# Mutating a minibinder against a bacterial antitoxin

Target, a bacterial antitoxin: MGTMEDRIIVNPKIMLGKPVIKGTRITVEVILEKLAAGFTKEEILLDYPRLTEKDVHAVLEYASKLVRKLEPPKYAQTPFAKISR

Starting binder: MSRVEALRRELADLREERRVARENLAEDRRNGESPSQLRMDREDVEFYDEAVRETERELREAEAAAQ

Here is the predicted structure of the unmutated complex.
């Protein structure tokens, strides 16, 4: 049984290390760009017949986890001597 | 992780993706898919065939160097 995380592969030899949906060379990036442009999940699945609903959900979950890792309070509040600017 | 361990992980991923790419091409041929779709399927198979061969070579070299 795969989890949502098992649907995304990061491999330096695939699409220059960009995250892709397992079983395809479709990047997480391109799916996010389509969603941002207003395409629905249903329209995306028509354009990418190899994808399933679970794949689109996995893209969103993957992106959510990346955003969580980038939360700024550590960057903005820690006095780094090397980052005095 | 060691270079050998990293290459083994990369290779396992590539072999699975190659298996799927080959299945996609075979299925699309049976279904009479468009020439552009079949071209994309063949390109995927060619990509993974080469990536697997390259990674197998790198792994053998890394294993030998770790002796």
């Amino acid at each position: 049984m795969g989890t949502m995380e098992d649907r995304i592969i990061v491999n330096p030899k695939i699409m220059l290390g960009k995250p892709v949906i397992k079983g395809t060379r479709i990047t997480v990036e391109v799916i996010l760009e389509k969603l941002a442009a207003g395409f629905t999940k249903e329209e995306i699945l028509l354009d990418y017949p190899r994808l399933t609903e679970k794949d689109v959900h996995a893209v969103l979950e993957y992106a959510s986890k990346l955003v969580r890792k980038l939360e700024p309070p550590k960057y903005a509040q820690t006095p780094f001597a090397k980052i005095s600017r | 992780m060691s270079r050998v361990e990293a290459l083994r992980r990369e290779l396992a991923d590539l072999r699975e993706e190659r298996r799927v790419a080959r299945e996609n091409l075979a299925e699309d041929r049976r279904n009479g898919e468009s020439p552009s779709q079949l071209r994309m399927d063949r390109e995927d198979v060619e990509f993974y065939d080469e990536a697997v061969r390259e990674t197998e070579r790198e792994l053998r070299e890394a294993e030998a160097a770790a002796q």

All structures and effects on binding described here were computed, and none was measured.

## 1. Position 20

Binder valine 20, which rested against target Gly23 from the first helix, was mutated to isoleucine. The mutation was predicted to boost binding, and the mutant became the parent, the design on which further changes were made. Ile20 kept the Gly23 contact and also reached target Lys22, probably because its extra carbon extended the packing surface.

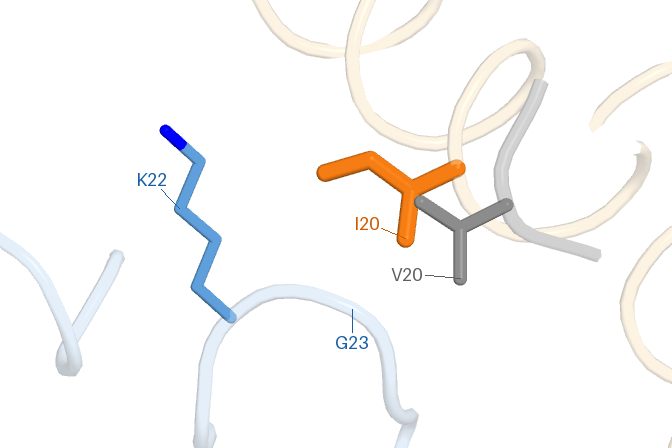
Valine 20 to isoleucine beside target Lys22 and Gly23, with the old side chain gray, the new one orange and target residues blue. Throughout, dashed lines are the polar contacts of just the one model drawn; the text follows the consensus of the predictions, so the two can differ.

## 2. Positions 41 and 43

In the binder's second helix, aspartate 41 was mutated to glutamine and glutamate 43 to methionine. Asp41 had formed a salt bridge with target Arg50, while Glu43 grazed target Arg25. Predicted affinity was far lower, and the parent was kept. The mutant could not be placed reliably on the target. Removing negative charge near these arginines was a plausible cause, though neither mutation was tested alone.

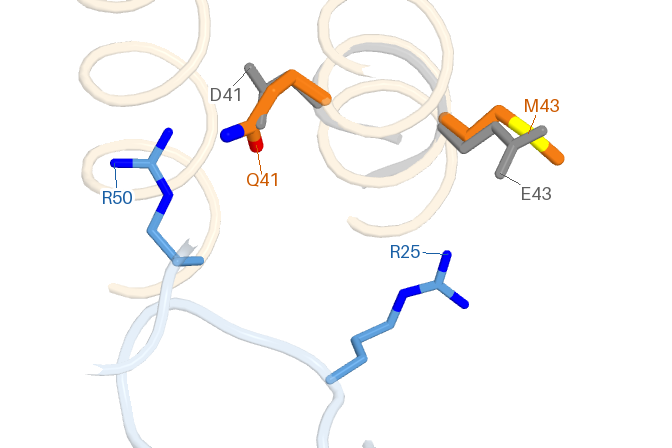
Aspartate 41 to glutamine and glutamate 43 to methionine, overlaid on the parent's pose with target Arg25 and Arg50.

## 3. Position 10

Binder glutamate 10 was mutated to methionine. It had touched target Asn11 and Pro12, with a backbone hydrogen bond to Asn11 and a salt bridge to Lys13. The change was computed to be strongly unfavorable and was dropped. No dependable binding arrangement emerged, perhaps because neutral methionine could not pair with the lysine's charge.

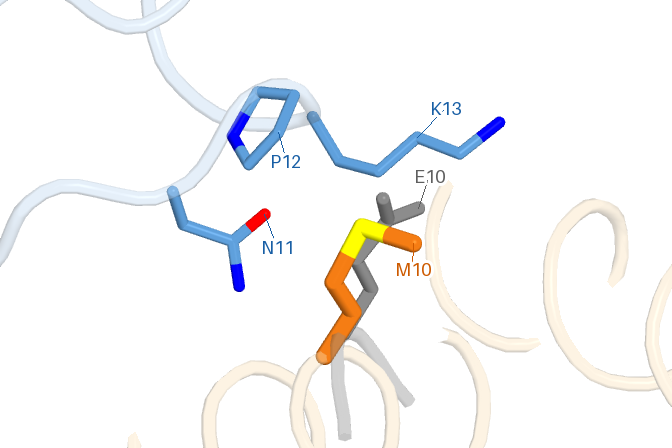
Glutamate 10 to methionine near target Asn11, Pro12 and Lys13.

## 4. Position 17

Binder glutamate 17, which lay against target Ile9 and Lys22 and hydrogen-bonded to the Gly23 backbone, was mutated to tyrosine. Predicted affinity was higher, making this the new parent. Tyr17 gave up the hydrogen bond but added target Ile14 to its packing partners, suggesting that a ring suited this largely nonpolar patch better than a carboxylate.

Elsewhere, binder Ala21 met target Gly23, and binder Glu27 and Glu43 formed salt bridges with target Arg50 and Arg25, respectively. Binder Glu10 lost its backbone hydrogen bond and its packing against target Asn11 and Pro12.

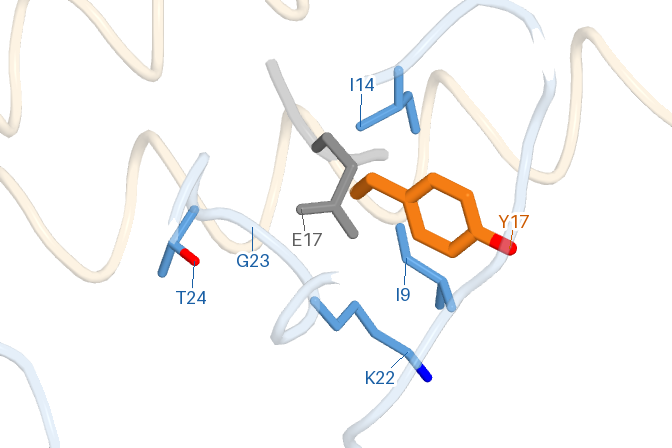
Glutamate 17 to tyrosine among target Ile9, Ile14, Lys22, Gly23 and Thr24.

## 5. Positions 17 and 47

This binder mutant combined tyrosine 17 to methionine with phenylalanine 47 to serine. Tyr17 had contacted target Ile9, Ile14 and Lys22, and Phe47 target Ile14 and Arg25. The pair was computed to be favorable, and both mutations were carried forward.

Met17 and Ser47 kept those partners except Ile14, which binder Leu14 also left. Leu14 instead touched target Asn11, binder Ala51 met target Lys13, and binder Asn24 gained a backbone hydrogen bond to target Arg50. Smaller side chains may have let the helices settle differently, but neither mutation could be credited separately.

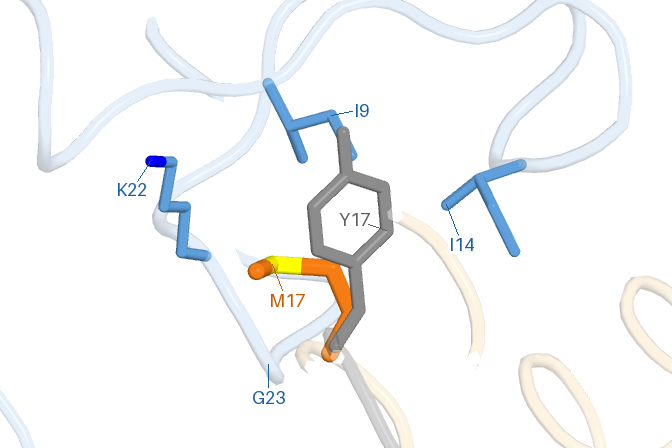
Tyrosine 17 to methionine with target Ile9, Ile14, Lys22 and Gly23.

## 6. Position 51

Binder alanine 51, nestled against target Lys13, was mutated to aspartate. This was predicted to diminish binding sharply, so alanine stayed. Asp51 only brushed target Lys13 and Arg25, forming no salt bridge. Binder Glu10 returned to its starting contacts, while binder Leu14 and Ala21 lost touch with target Asn11 and Gly23, respectively. The carboxylate may have shed water without finding a compensating partner.

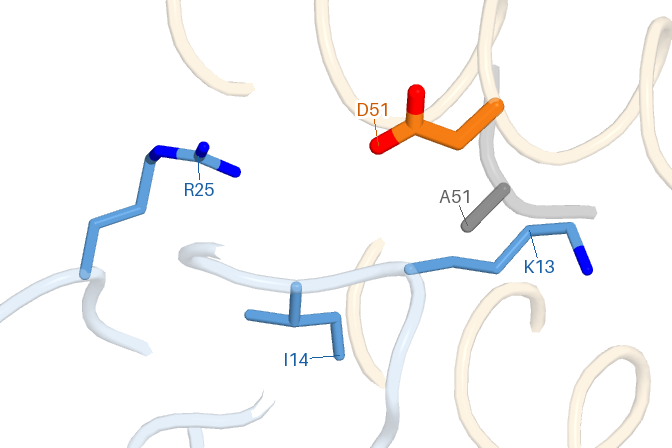
Alanine 51 to aspartate near target Lys13, Ile14 and Arg25.

## 7. Position 10

Glutamate 10 to methionine was tried in the current parent, where the glutamate hydrogen-bonded to target Asn11 and paired with target Lys13. Predicted affinity was again much lower, and Glu10 was retained. The modelled complex was uncertain, but the same result in different backgrounds suggested a need for the glutamate's polar interactions.

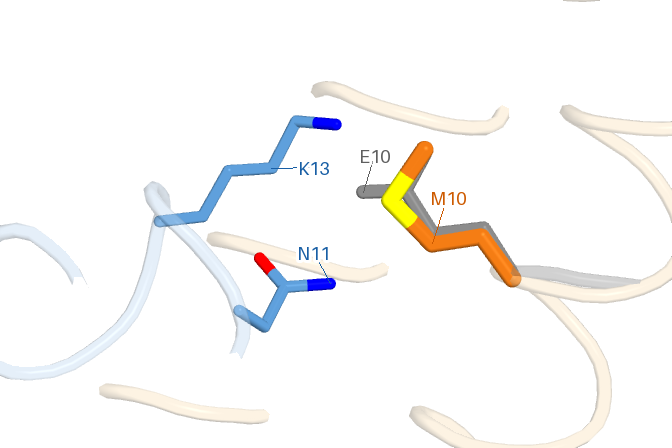
Glutamate 10 to methionine, superimposed on the parent's pose with target Asn11 and Lys13.

## 8. Position 54

Binder glutamate 54, which leaned on target Lys13, was mutated to histidine. Predicted binding was essentially unchanged, and the parent remained in place. His54 touched the same lysine. Because Glu54 had made no salt bridge there, its charge was probably dispensable.

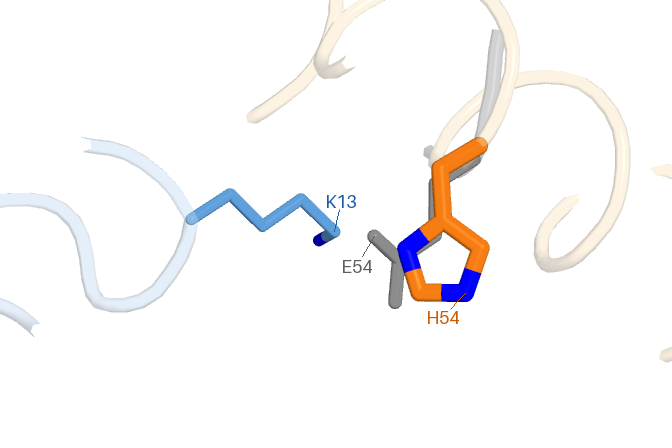
Glutamate 54 to histidine beside target Lys13.

## 9. Positions 14 and 48

Binder leucine 14 was mutated to phenylalanine and tyrosine 48 to asparagine. Leu14 had touched target Asn11, while Tyr48 covered target Ile14, Gly23 and Thr24 and hydrogen-bonded to the Thr24 backbone. Together they were computed to be highly unfavorable, and both were discarded. The mutant had no trustworthy orientation on the target. Asparagine was probably too short to replace tyrosine, although crowding by Phe14 could also have contributed.

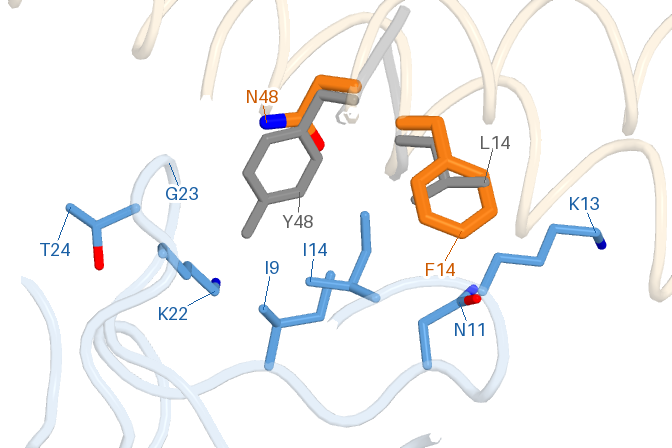
Leucine 14 to phenylalanine and tyrosine 48 to asparagine, overlaid on the parent's pose with target residues including Asn11, Ile14, Gly23 and Thr24.

## 10. Position 58

Binder glutamate 58, a salt-bridge partner of target Lys13, was mutated to leucine. The mutant had far lower predicted affinity and was set aside. Leu58 made only glancing contact with the lysine, so an ion pair had apparently been surrendered for very little packing.

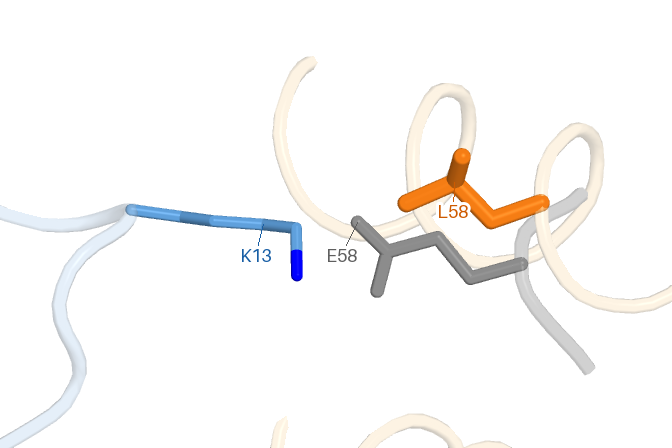
Glutamate 58 to leucine beside target Lys13.

## 11. Position 24

Binder asparagine 24 was mutated to tryptophan. It had lain against target Arg50, with both backbone and side-chain hydrogen bonding. The mutation was predicted to diminish binding greatly and was not kept. Trp24 still touched Arg50 but lacked the hydrogen bonds. Binder Asp41 gained a salt bridge to that arginine as binder Glu27 lost its own, and binder Asp44 lost its hydrogen bond to the target Arg25 backbone. The bulky ring seemed to disrupt a closely fitted polar network.

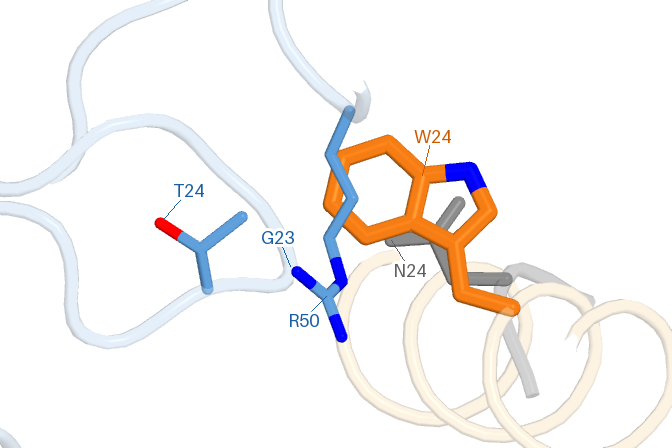
Asparagine 24 to tryptophan near target Gly23, Thr24 and Arg50.

## 12. Position 44

Binder aspartate 44 was mutated to glutamate. The aspartate had touched target Thr24 and held target Arg25 through a salt bridge and a hydrogen bond to its backbone. The substitution was computed to be very unfavorable, leaving the parent unchanged. No well-defined complex was obtained. Since charge was preserved, the likely problem was length: an extra methylene could have pushed the carboxylate out of register with the target backbone.

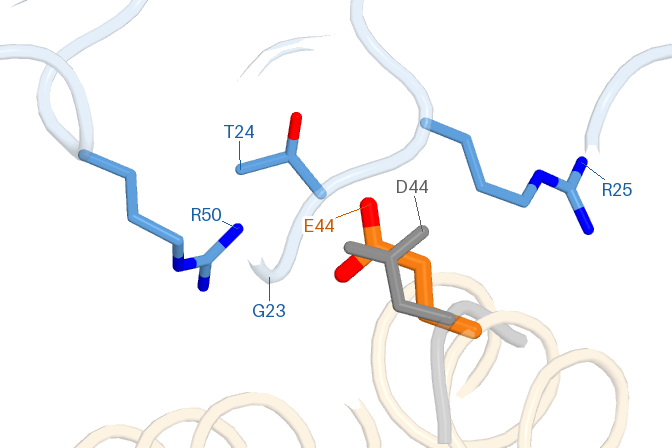
Aspartate 44 to glutamate with target Gly23, Thr24, Arg25 and Arg50.

## 13. Position 28

Binder aspartate 28, which formed an ion pair with target Arg50, was mutated to asparagine. Predicted affinity was drastically lower, and Asp28 stayed. The binder's placement became uncertain. Asparagine is nearly the same shape but neutral, which pointed to charge as the important property.

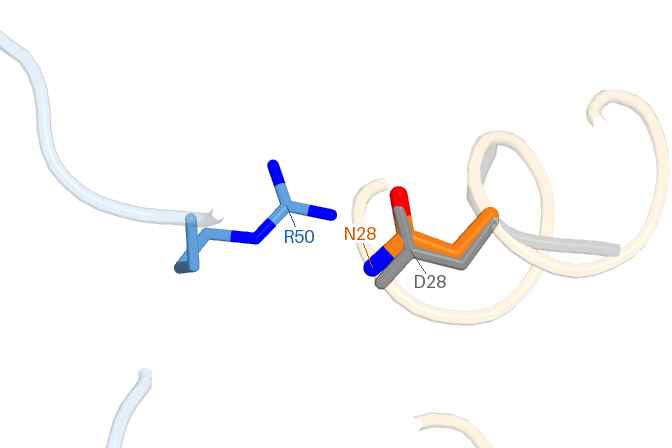
Aspartate 28 to asparagine, superimposed on the parent's pose beside target Arg50.

## 14. Position 47

Binder serine 47, in contact with target Arg25, was mutated to lysine. The change was predicted to diminish binding severely and was rejected. No reliable bound structure was found. Both phenylalanine and serine had been accommodated here, so repulsion from the arginine was a likelier explanation than size alone.

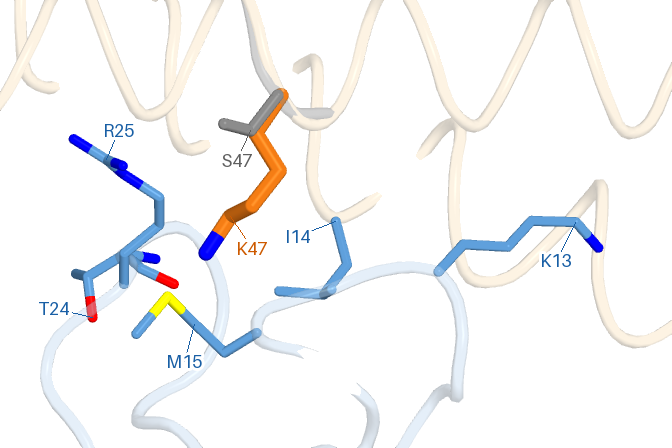
Serine 47 to lysine, overlaid on the parent's pose with target Lys13, Ile14, Met15, Thr24 and Arg25.

## 15. Position 17

Binder methionine 17, which sat against target Ile9 and Lys22, was mutated to phenylalanine. With higher predicted affinity, this mutant became the parent. Phe17 kept the same partners, while binder Tyr48 gained a hydrogen bond to the target Gly23 backbone and binder Leu14 left target Asn11. A rigid ring may have filled the patch better than flexible methionine, though its own contacts did not explain the gain.

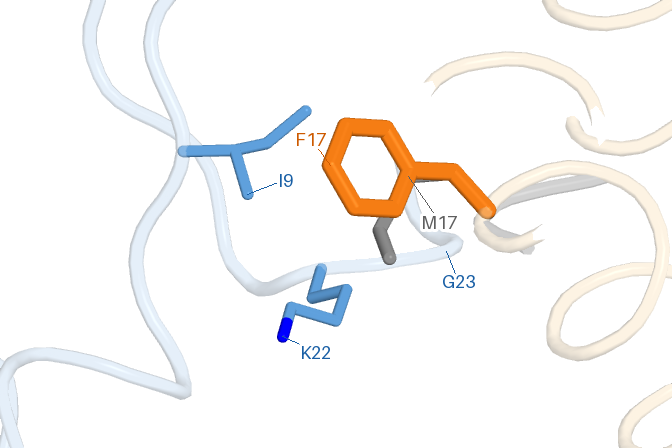
Methionine 17 to phenylalanine near target Ile9, Lys22 and Gly23.

## 16. Position 44

Binder aspartate 44, still touching target Thr24 and bonded to both the backbone and side chain of target Arg25, was mutated to isoleucine. This was computed to be strongly unfavorable, and aspartate was retained. The mutant could not be positioned with confidence, presumably because a hydrocarbon side chain could supply neither the hydrogen bond nor the salt bridge.

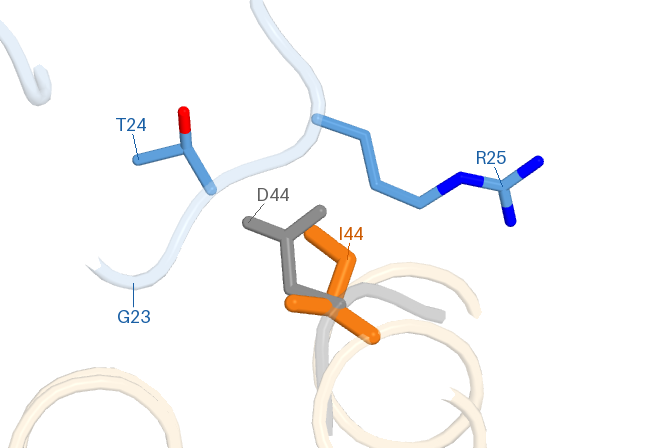
Aspartate 44 to isoleucine with target Gly23, Thr24 and Arg25.

## What the predictions favored

The best design was mutant 15, with far higher predicted affinity than the starting binder and a confidently modelled interface. It carried glutamate 17 to phenylalanine, valine 20 to isoleucine and phenylalanine 47 to serine.

Final binder: MSRVEALRRELADLREFRRIARENLAEDRRNGESPSQLRMDREDVESYDEAVRETERELREAEAAAQ

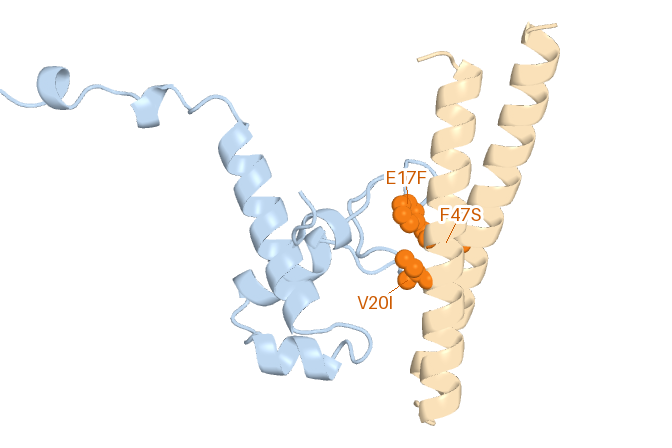
The final complex, with the target pale blue, the binder pale orange and side chains that differ from the start as orange spheres.

The predictions favored a binder that met the target's loops with both nonpolar packing and well-placed acids. Binder Phe17 and Ile20 supplied hydrophobic bulk over target Ile9, Lys22 and Gly23. Binder Tyr48, never mutated alone, offered a ring to target Ile9 and Ile14 and hydrogen bonding to the Gly23 and Thr24 backbone.

The target's basic residues called for acidic partners: binder Glu10 and Glu58 for Lys13, binder Asp28 for Arg50, and specifically the short binder Asp44 for Arg25. Binder Glu27 and Glu43 added salt bridges, and binder Asn24 provided compact hydrogen bonding to target Arg50. Small, neutral residues suited binder positions 47 and 51, while position 54 tolerated histidine.

The changes to avoid were neutralizing the key acids, lengthening Asp44, putting a bulky ring at position 24 and placing positive charge at 47. Adding an acid at 51 was also disfavored, since a nearby lysine or arginine did not guarantee a salt bridge.